# Substitutions in a minibinder against a Ponticaulis globin

The target was a globin from Ponticaulis: MQANDDTATGQLTKSLELLSEKVGDPGALVYAELFRRHPEHEDRFFMDTDGSVRGEMLSQAFDVLMGTDEGRSSANTLATANRFAHDGYDVSESEFNQFFFIIRDVTRDALESQWTAEFENRWADILNKVTGETTNP

The starting binder was: SFFFLYFFLLFFKEFSEEEKRKIAEIFKSMPLTEFQKELLEKMYEQAKKKGLEELARIIKEILEAQ

This is the structural model for those sequences.
């Protein structure tokens, strides 16, 4: 019986499914919060005239998060790319990590009473895997 | 992951010249989907339109490596 796997595994993905059901396109919420916290980043998206880059970037972030939730090895790929950025750019690492934290915060806020302890715990574990290698010497 | 490609291009000016070349070489070696090529083509056109020659050159090199 895989009760422990079923309890934790998939909880992040489930929270994202509920988010999508509740708000439709979560991209608008994510980028609104990103630019609210970091208005200096808005100009960086000048190349994204129709929102396609924003959409693809978020889609890739969801794939990383959900892949990690399902036990795939996407965390190792992120650690490799983060090492390139981290070695010269503590600020760039911080900006990278904040994108994932913003996704968590937006999801938690939107779900309100539907946000569970299981979601909280699984998100914390996955974020540690995705971002923790960039902050762990 | 291609999340880092978009991060690199959007935050391009934050990287040193050495870092820009090293990271570009990594992405030149990674195959892109057709959708991803279309996105980079659009970004290339915008970089050229804005006169950002170094960014445009890097995007073009990644596309040509495909």

All structures and binding outcomes here were predicted by a computer model, and none was measured.

## F3->L, L10->P and F11->W

The candidate combining F3->L, L10->P and F11->W was predicted to bind far more weakly than the start, and could not be placed reliably on the target. In the binder's first helix, F3 had nestled among target M57, A61, F96, F99 and F100, while L10 had met target F45 and M57. Proline may have disrupted the helix, and leucine may have underfilled the pocket.

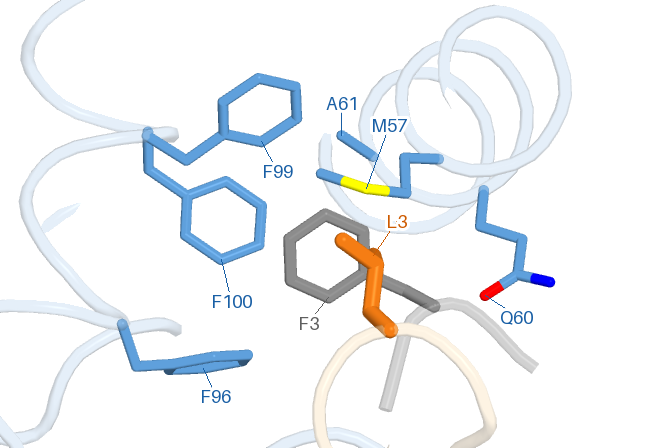
F3->L (old side chain gray, new orange) is shown with target M57, F96, F99 and F100 in blue. In every panel, a dashed line is a polar contact in that particular model; the text counts only contacts that most of the models share.

## F11->W

On its own, F11->W was predicted to tighten binding, and this candidate became the working design. Tryptophan kept the contacts with target H41, R44 and E95 and also reached F45, probably thanks to its larger ring system. Binder F7 gained contact with target M57. The previous loss therefore seemed to involve the other two substitutions.

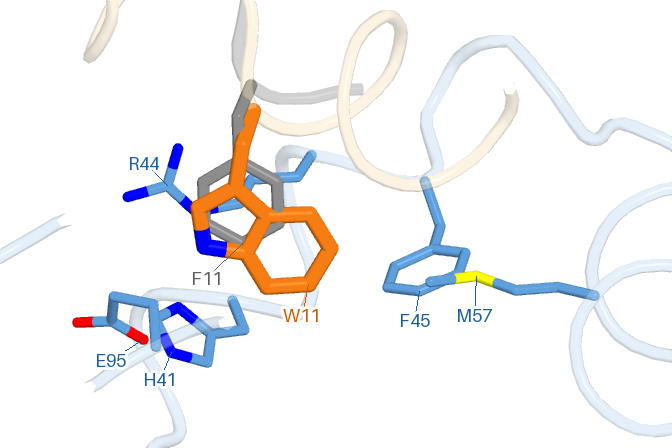
F11->W is shown beside target H41, R44, F45 and E95.

## I23->Y

Predicted binding was essentially unchanged by I23->Y. In the second helix, isoleucine had made no lasting target contact, whereas tyrosine reached target F84. That contact apparently added little, and the substitution was set aside.

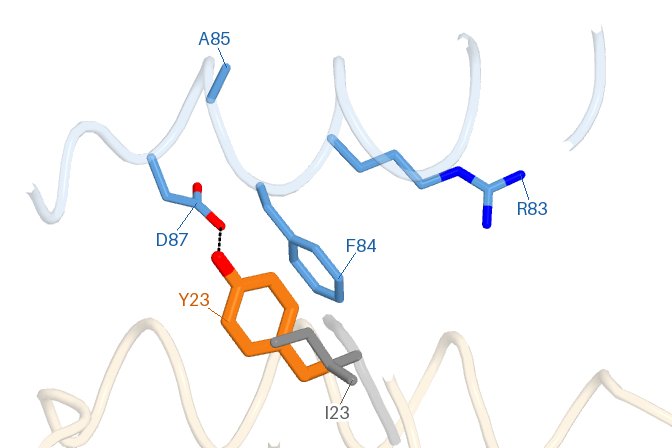
I23->Y appears with target R83, F84 and D87.

## F2->Y, E19->H and I23->Y

With F2->Y, E19->H and I23->Y together, the binder was predicted to bind more tightly, and all three entered the working design. Y2 still leaned on target Q60, though a backbone hydrogen bond disappeared. H19 touched target D87 as well as Y89, and Y23 met target F84 while hydrogen-bonding to D87. Binder Y6 gained a hydrogen bond to target E56.

Removing a negative charge near target D87 may have helped, but E19->H was never tested alone.

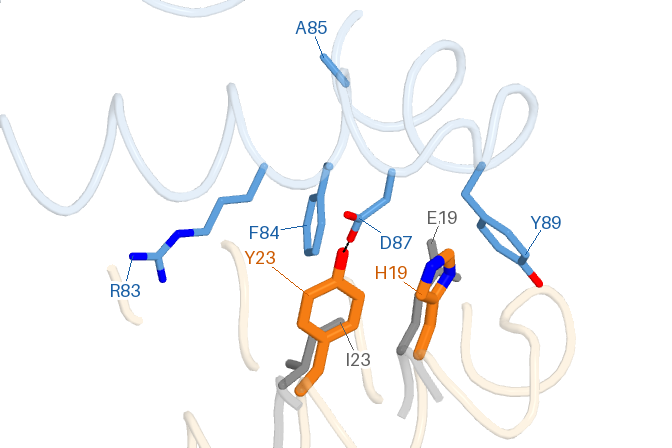
E19->H and I23->Y are drawn with target F84, D87 and Y89.

## Y6->F, E14->R and F15->A

Y6->F, E14->R and F15->A weakened predicted binding sharply, leaving no dependable model of the complex. The candidate lacked the hydroxyl that had bonded to target E56 and the loop ring that had rested on target Y89. It also replaced the salt-bridge partner of target R44 with another arginine, which plausibly caused repulsion.

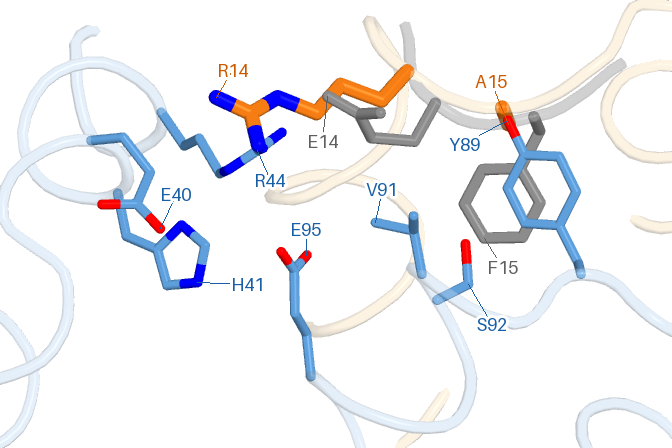
E14->R and F15->A are overlaid on the earlier pose near target R44, Y89 and E95.

## F15->L, K50->R and L52->K

The candidate with F15->L, K50->R and L52->K was predicted to bind more weakly. L15 lost hold of target Y89, and K52 only grazed target F46, although R50 stayed against it. Binder E14 also stopped packing against target R44. Both loop positions had given up hydrophobic contact, a possible cause of the decline.

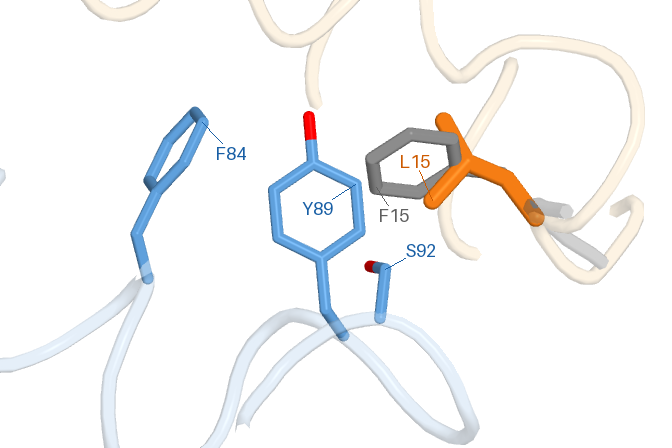
F15->L is shown with target F84, Y89 and S92.

## F15->Q, Y23->H and Q46->N

Much weaker binding was predicted for F15->Q, Y23->H and Q46->N. Q15 left target Y89, and H23 kept target F84 but lost the hydrogen bond to D87. The shorter N46 bonded to the backbone of target M47 while giving up F46 and T49. That new bond apparently could not offset the scattered losses.

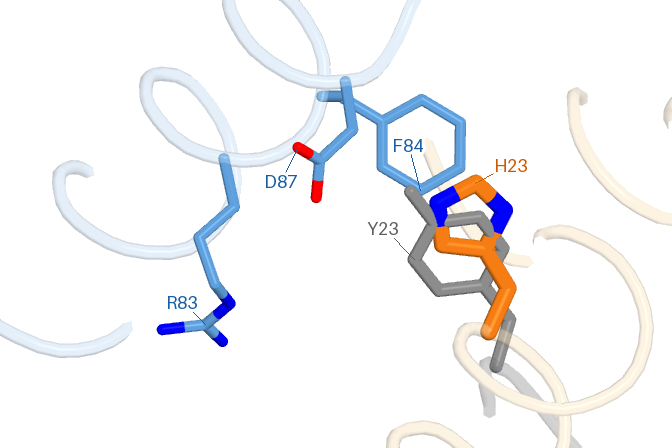
Y23->H appears beside target R83, F84 and D87.

## F3->Y, F4->Y, H19->Y and Q46->L

Together, F3->Y, F4->Y, H19->Y and Q46->L reduced predicted binding. Y3 and Y4 both lost target F96, Y4 also lost target T77 and T80, and L46 lost target F46. Y19 did gain a hydrogen bond to the backbone of target F84. The hydroxyls at positions 3 and 4 may have suited their largely nonpolar surroundings poorly.

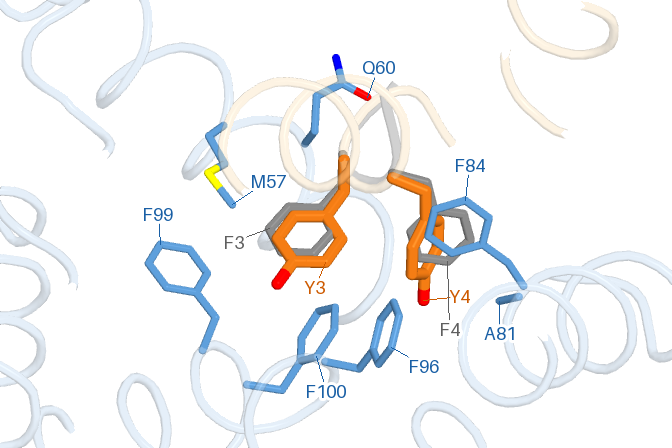
F3->Y and F4->Y are drawn among target M57, A81, F84 and F96.

## F15->Y, H19->E and K50->E

A binder carrying F15->Y, H19->E and K50->E was predicted to bind more weakly. Y15 slipped off target Y89, E19 sat near the negative target D90, and binder Y23 lost its hydrogen bond to target D87. E50 still lay against target F46. Repulsion along the acidic target loop was one plausible explanation.

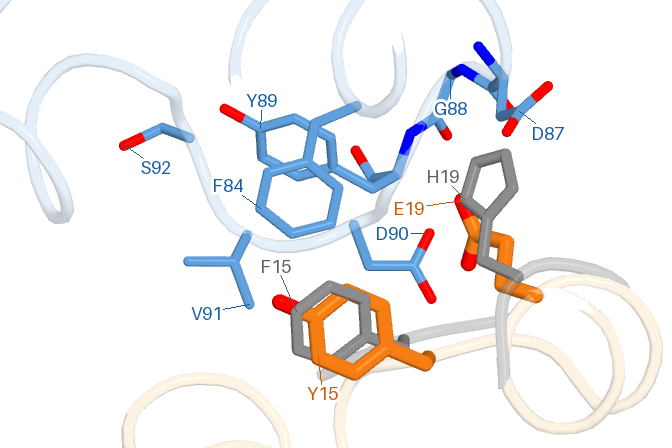
F15->Y and H19->E are shown with target D87, Y89 and D90.

## E14->S

E14->S made little difference to predicted binding, so the working design kept glutamate. Serine replaced the salt bridge to target R44 with a hydrogen bond, and binder H19 gained a hydrogen bond to target D90. A negative charge at position 14 thus seemed dispensable.

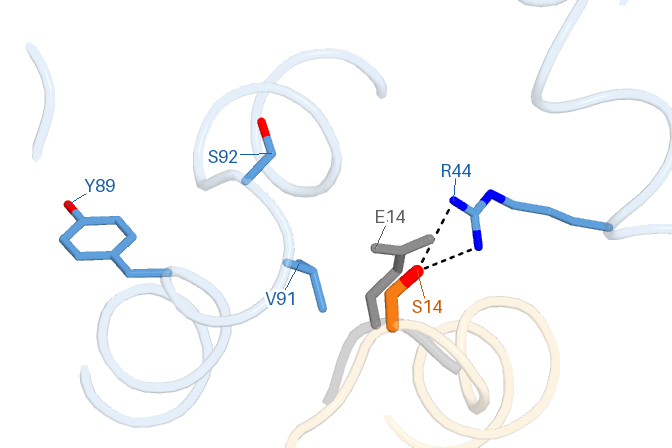
E14->S appears with target R44 and V91.

## S1->W, Y2->S, F3->Y and W11->Q

Predicted binding fell steeply with S1->W, Y2->S, F3->Y and W11->Q, and the binder's placement became uncertain. Y2 had covered target Q60, while W11 had lain against target H41, R44 and F45 and hydrogen-bonded to E95. Losing both rings may have loosened the first helix's grip at either end.

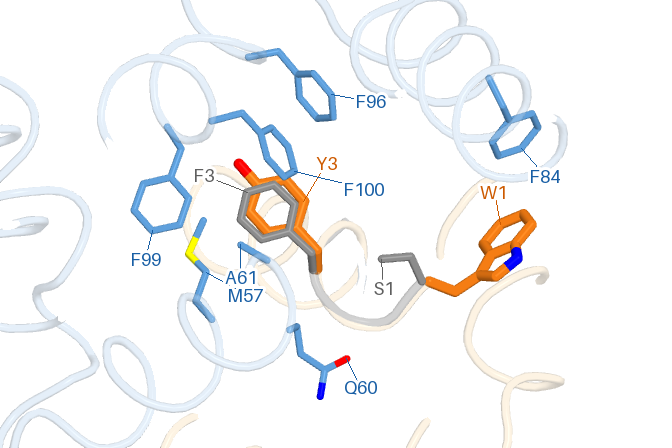
F3->Y and S1->W are drawn with target M57, Q60, F96 and F100.

## Y2->H, W11->K and I26->D

The candidate bearing Y2->H, W11->K and I26->D was predicted to bind far more weakly, with no trustworthy pose. I26 had only brushed target R83, so it had little contact to lose. A likelier problem was trading the ring of W11 for a positive charge beside target R44, though that effect was not isolated.

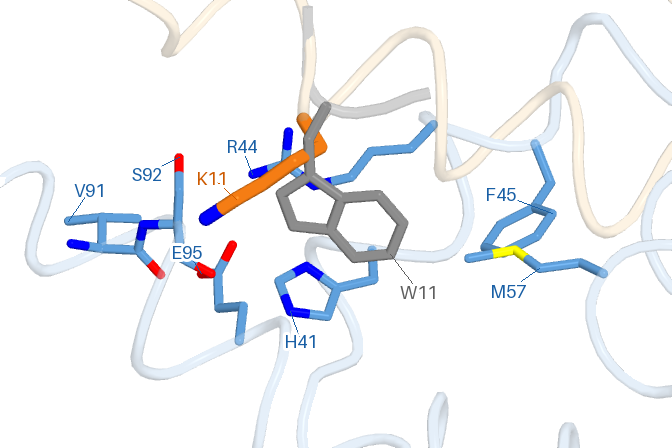
W11->K is overlaid on the earlier pose beside target H41, R44, F45 and E95.

## K42->R, M43->Y and Q46->E

In the third helix, K42->R, M43->Y and Q46->E led to weaker predicted binding. R42 preserved the salt bridge to target D50 but lost the hydrogen bond to S52. Y43 and E46 kept target M47 while losing target V53 and T49, respectively. Flexible methionine may have followed this surface better than a rigid ring.

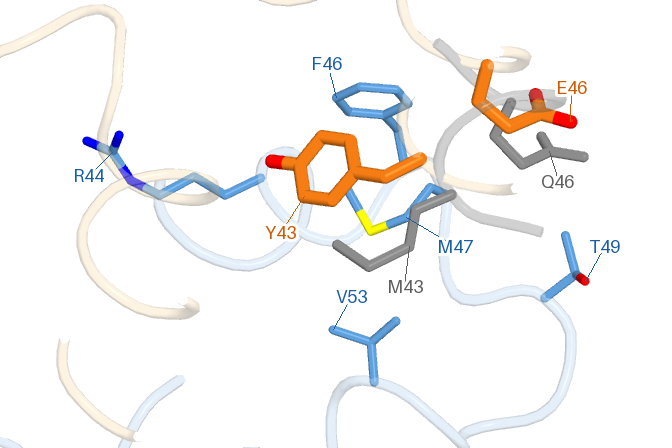
M43->Y and Q46->E are shown with target F46, M47, T49 and V53.

## F4->E, Y6->N, L9->F and M43->L

F4->E, Y6->N, L9->F and M43->L produced a large drop in predicted binding, and no convincing complex emerged. F4 had sat against target T77, T80, A81, F84 and F96, where burying a charge would probably be costly. N6 also lacked the ring that had spanned target E56 and M57.

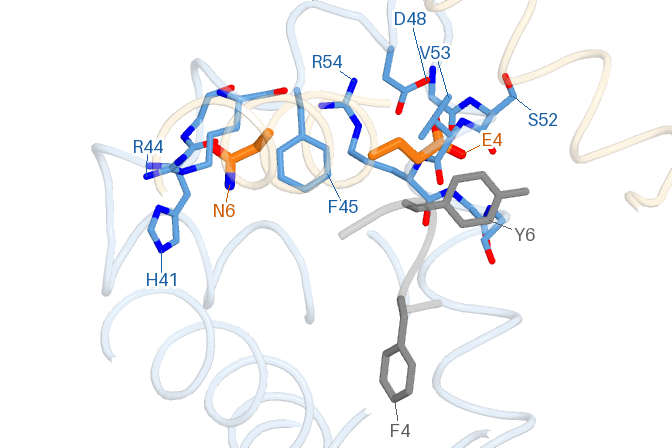
F4->E and Y6->N are overlaid on the earlier pose, with target F45, V53 and E56 drawn.

## L9->Y

With L9->Y alone, the binder was predicted to bind much more weakly and could not be positioned with confidence. Leucine had only skimmed target M47, so the contacts did not explain the loss. A bulky ring might have disturbed the binder's own packing.

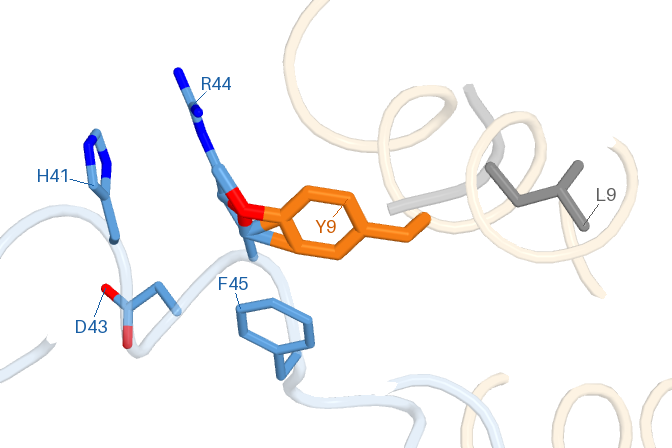
L9->Y appears with target H41, D43, R44 and F45.

## W11->Y, E14->S, I26->D and F35->L

The candidate with W11->Y, E14->S, I26->D and F35->L was predicted to bind far more tightly and became the working design. Y11 stayed against target H41, R44 and F45, but hydrogen-bonded to H41 where tryptophan had bonded to E95. S14 now bonded to both target R44 and E95.

Neither D26 nor L35 held a steady contact, although F35 had touched target E56. Binder F7 and F8 gained target F84, and binder L10 gained target V53, while the salt bridge from binder K22 to target D87 disappeared. The first helix may have seated better, but no single substitution could be credited.

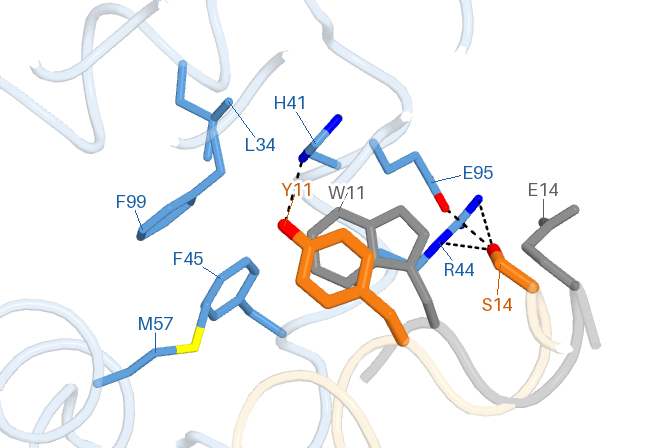
W11->Y and E14->S are drawn with target H41, R44, F45 and E95.

## Y11->N, M43->K and Q46->Y

Far weaker binding was predicted after Y11->N, M43->K and Q46->Y, with no reliable bound arrangement. Asparagine was probably too small to replace tyrosine against target H41, R44 and F45. Lysine also brought a charge where methionine had met the nonpolar target M47 and V53.

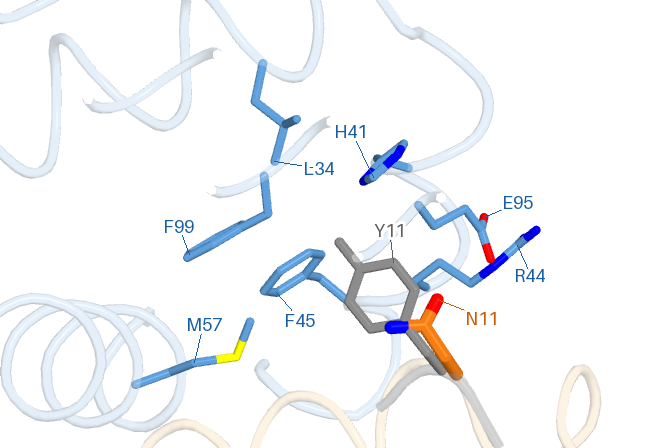
Y11->N is overlaid on the earlier pose near target H41, R44, F45 and E95.

## Y2->R, F3->Y, L9->F and L10->E

Combining Y2->R, F3->Y, L9->F and L10->E greatly weakened predicted binding and changed the pose. R2 moved from target Q60 to D90 and V91, Y3 lost target Q60, A61 and F100, and F9 landed on target Y89. E10 made no lasting contact, suggesting that a charge did not suit leucine's former place against target F45, V53 and M57.

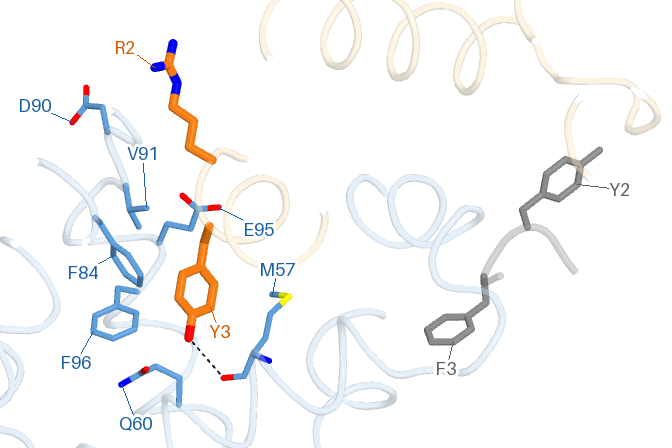
F3->Y and Y2->R are shown on superimposed binders with target M57, F84, D90 and V91.

## What this target wants from a binder

The best design came from the candidate with W11->Y, E14->S, I26->D and F35->L, and was predicted to bind far more tightly than the start. Overall, it carried F2->Y, F11->Y, E14->S, E19->H, I23->Y, I26->D and F35->L.

Its sequence was: SYFFLYFFLLYFKSFSEEHKRKYAEDFKSMPLTELQKELLEKMYEQAKKKGLEELARIIKEILEAQ

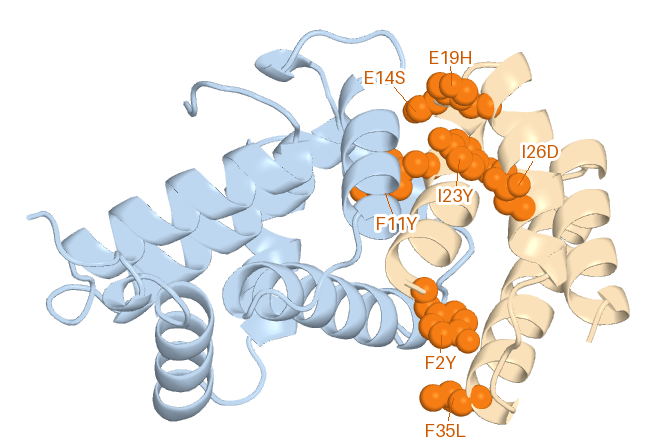
The final complex is shown with the target pale blue, the binder pale orange and side chains differing from the start as orange spheres.

The predictions favored a hydrophobic first helix, with binder F3 against target M57, F96, F99 and F100, binder F4 and F7 against target F84 and F96, and binder L10 against target F45, V53 and M57. Position 11 did best with an aromatic ring able to hydrogen-bond, and serine sufficed at 14. Around this core, the favored design placed F15, H19 and Y23 by target F84 and D87, K42 by target D50, M43 on target M47, and L52 on target F46.

The predictions argued against an aromatic ring at binder position 9. They also disfavored replacing F3, F4, L10, F15 or M43, removing the ring at 11, or putting arginine at 14, although those warnings came only from combined substitutions and were less certain.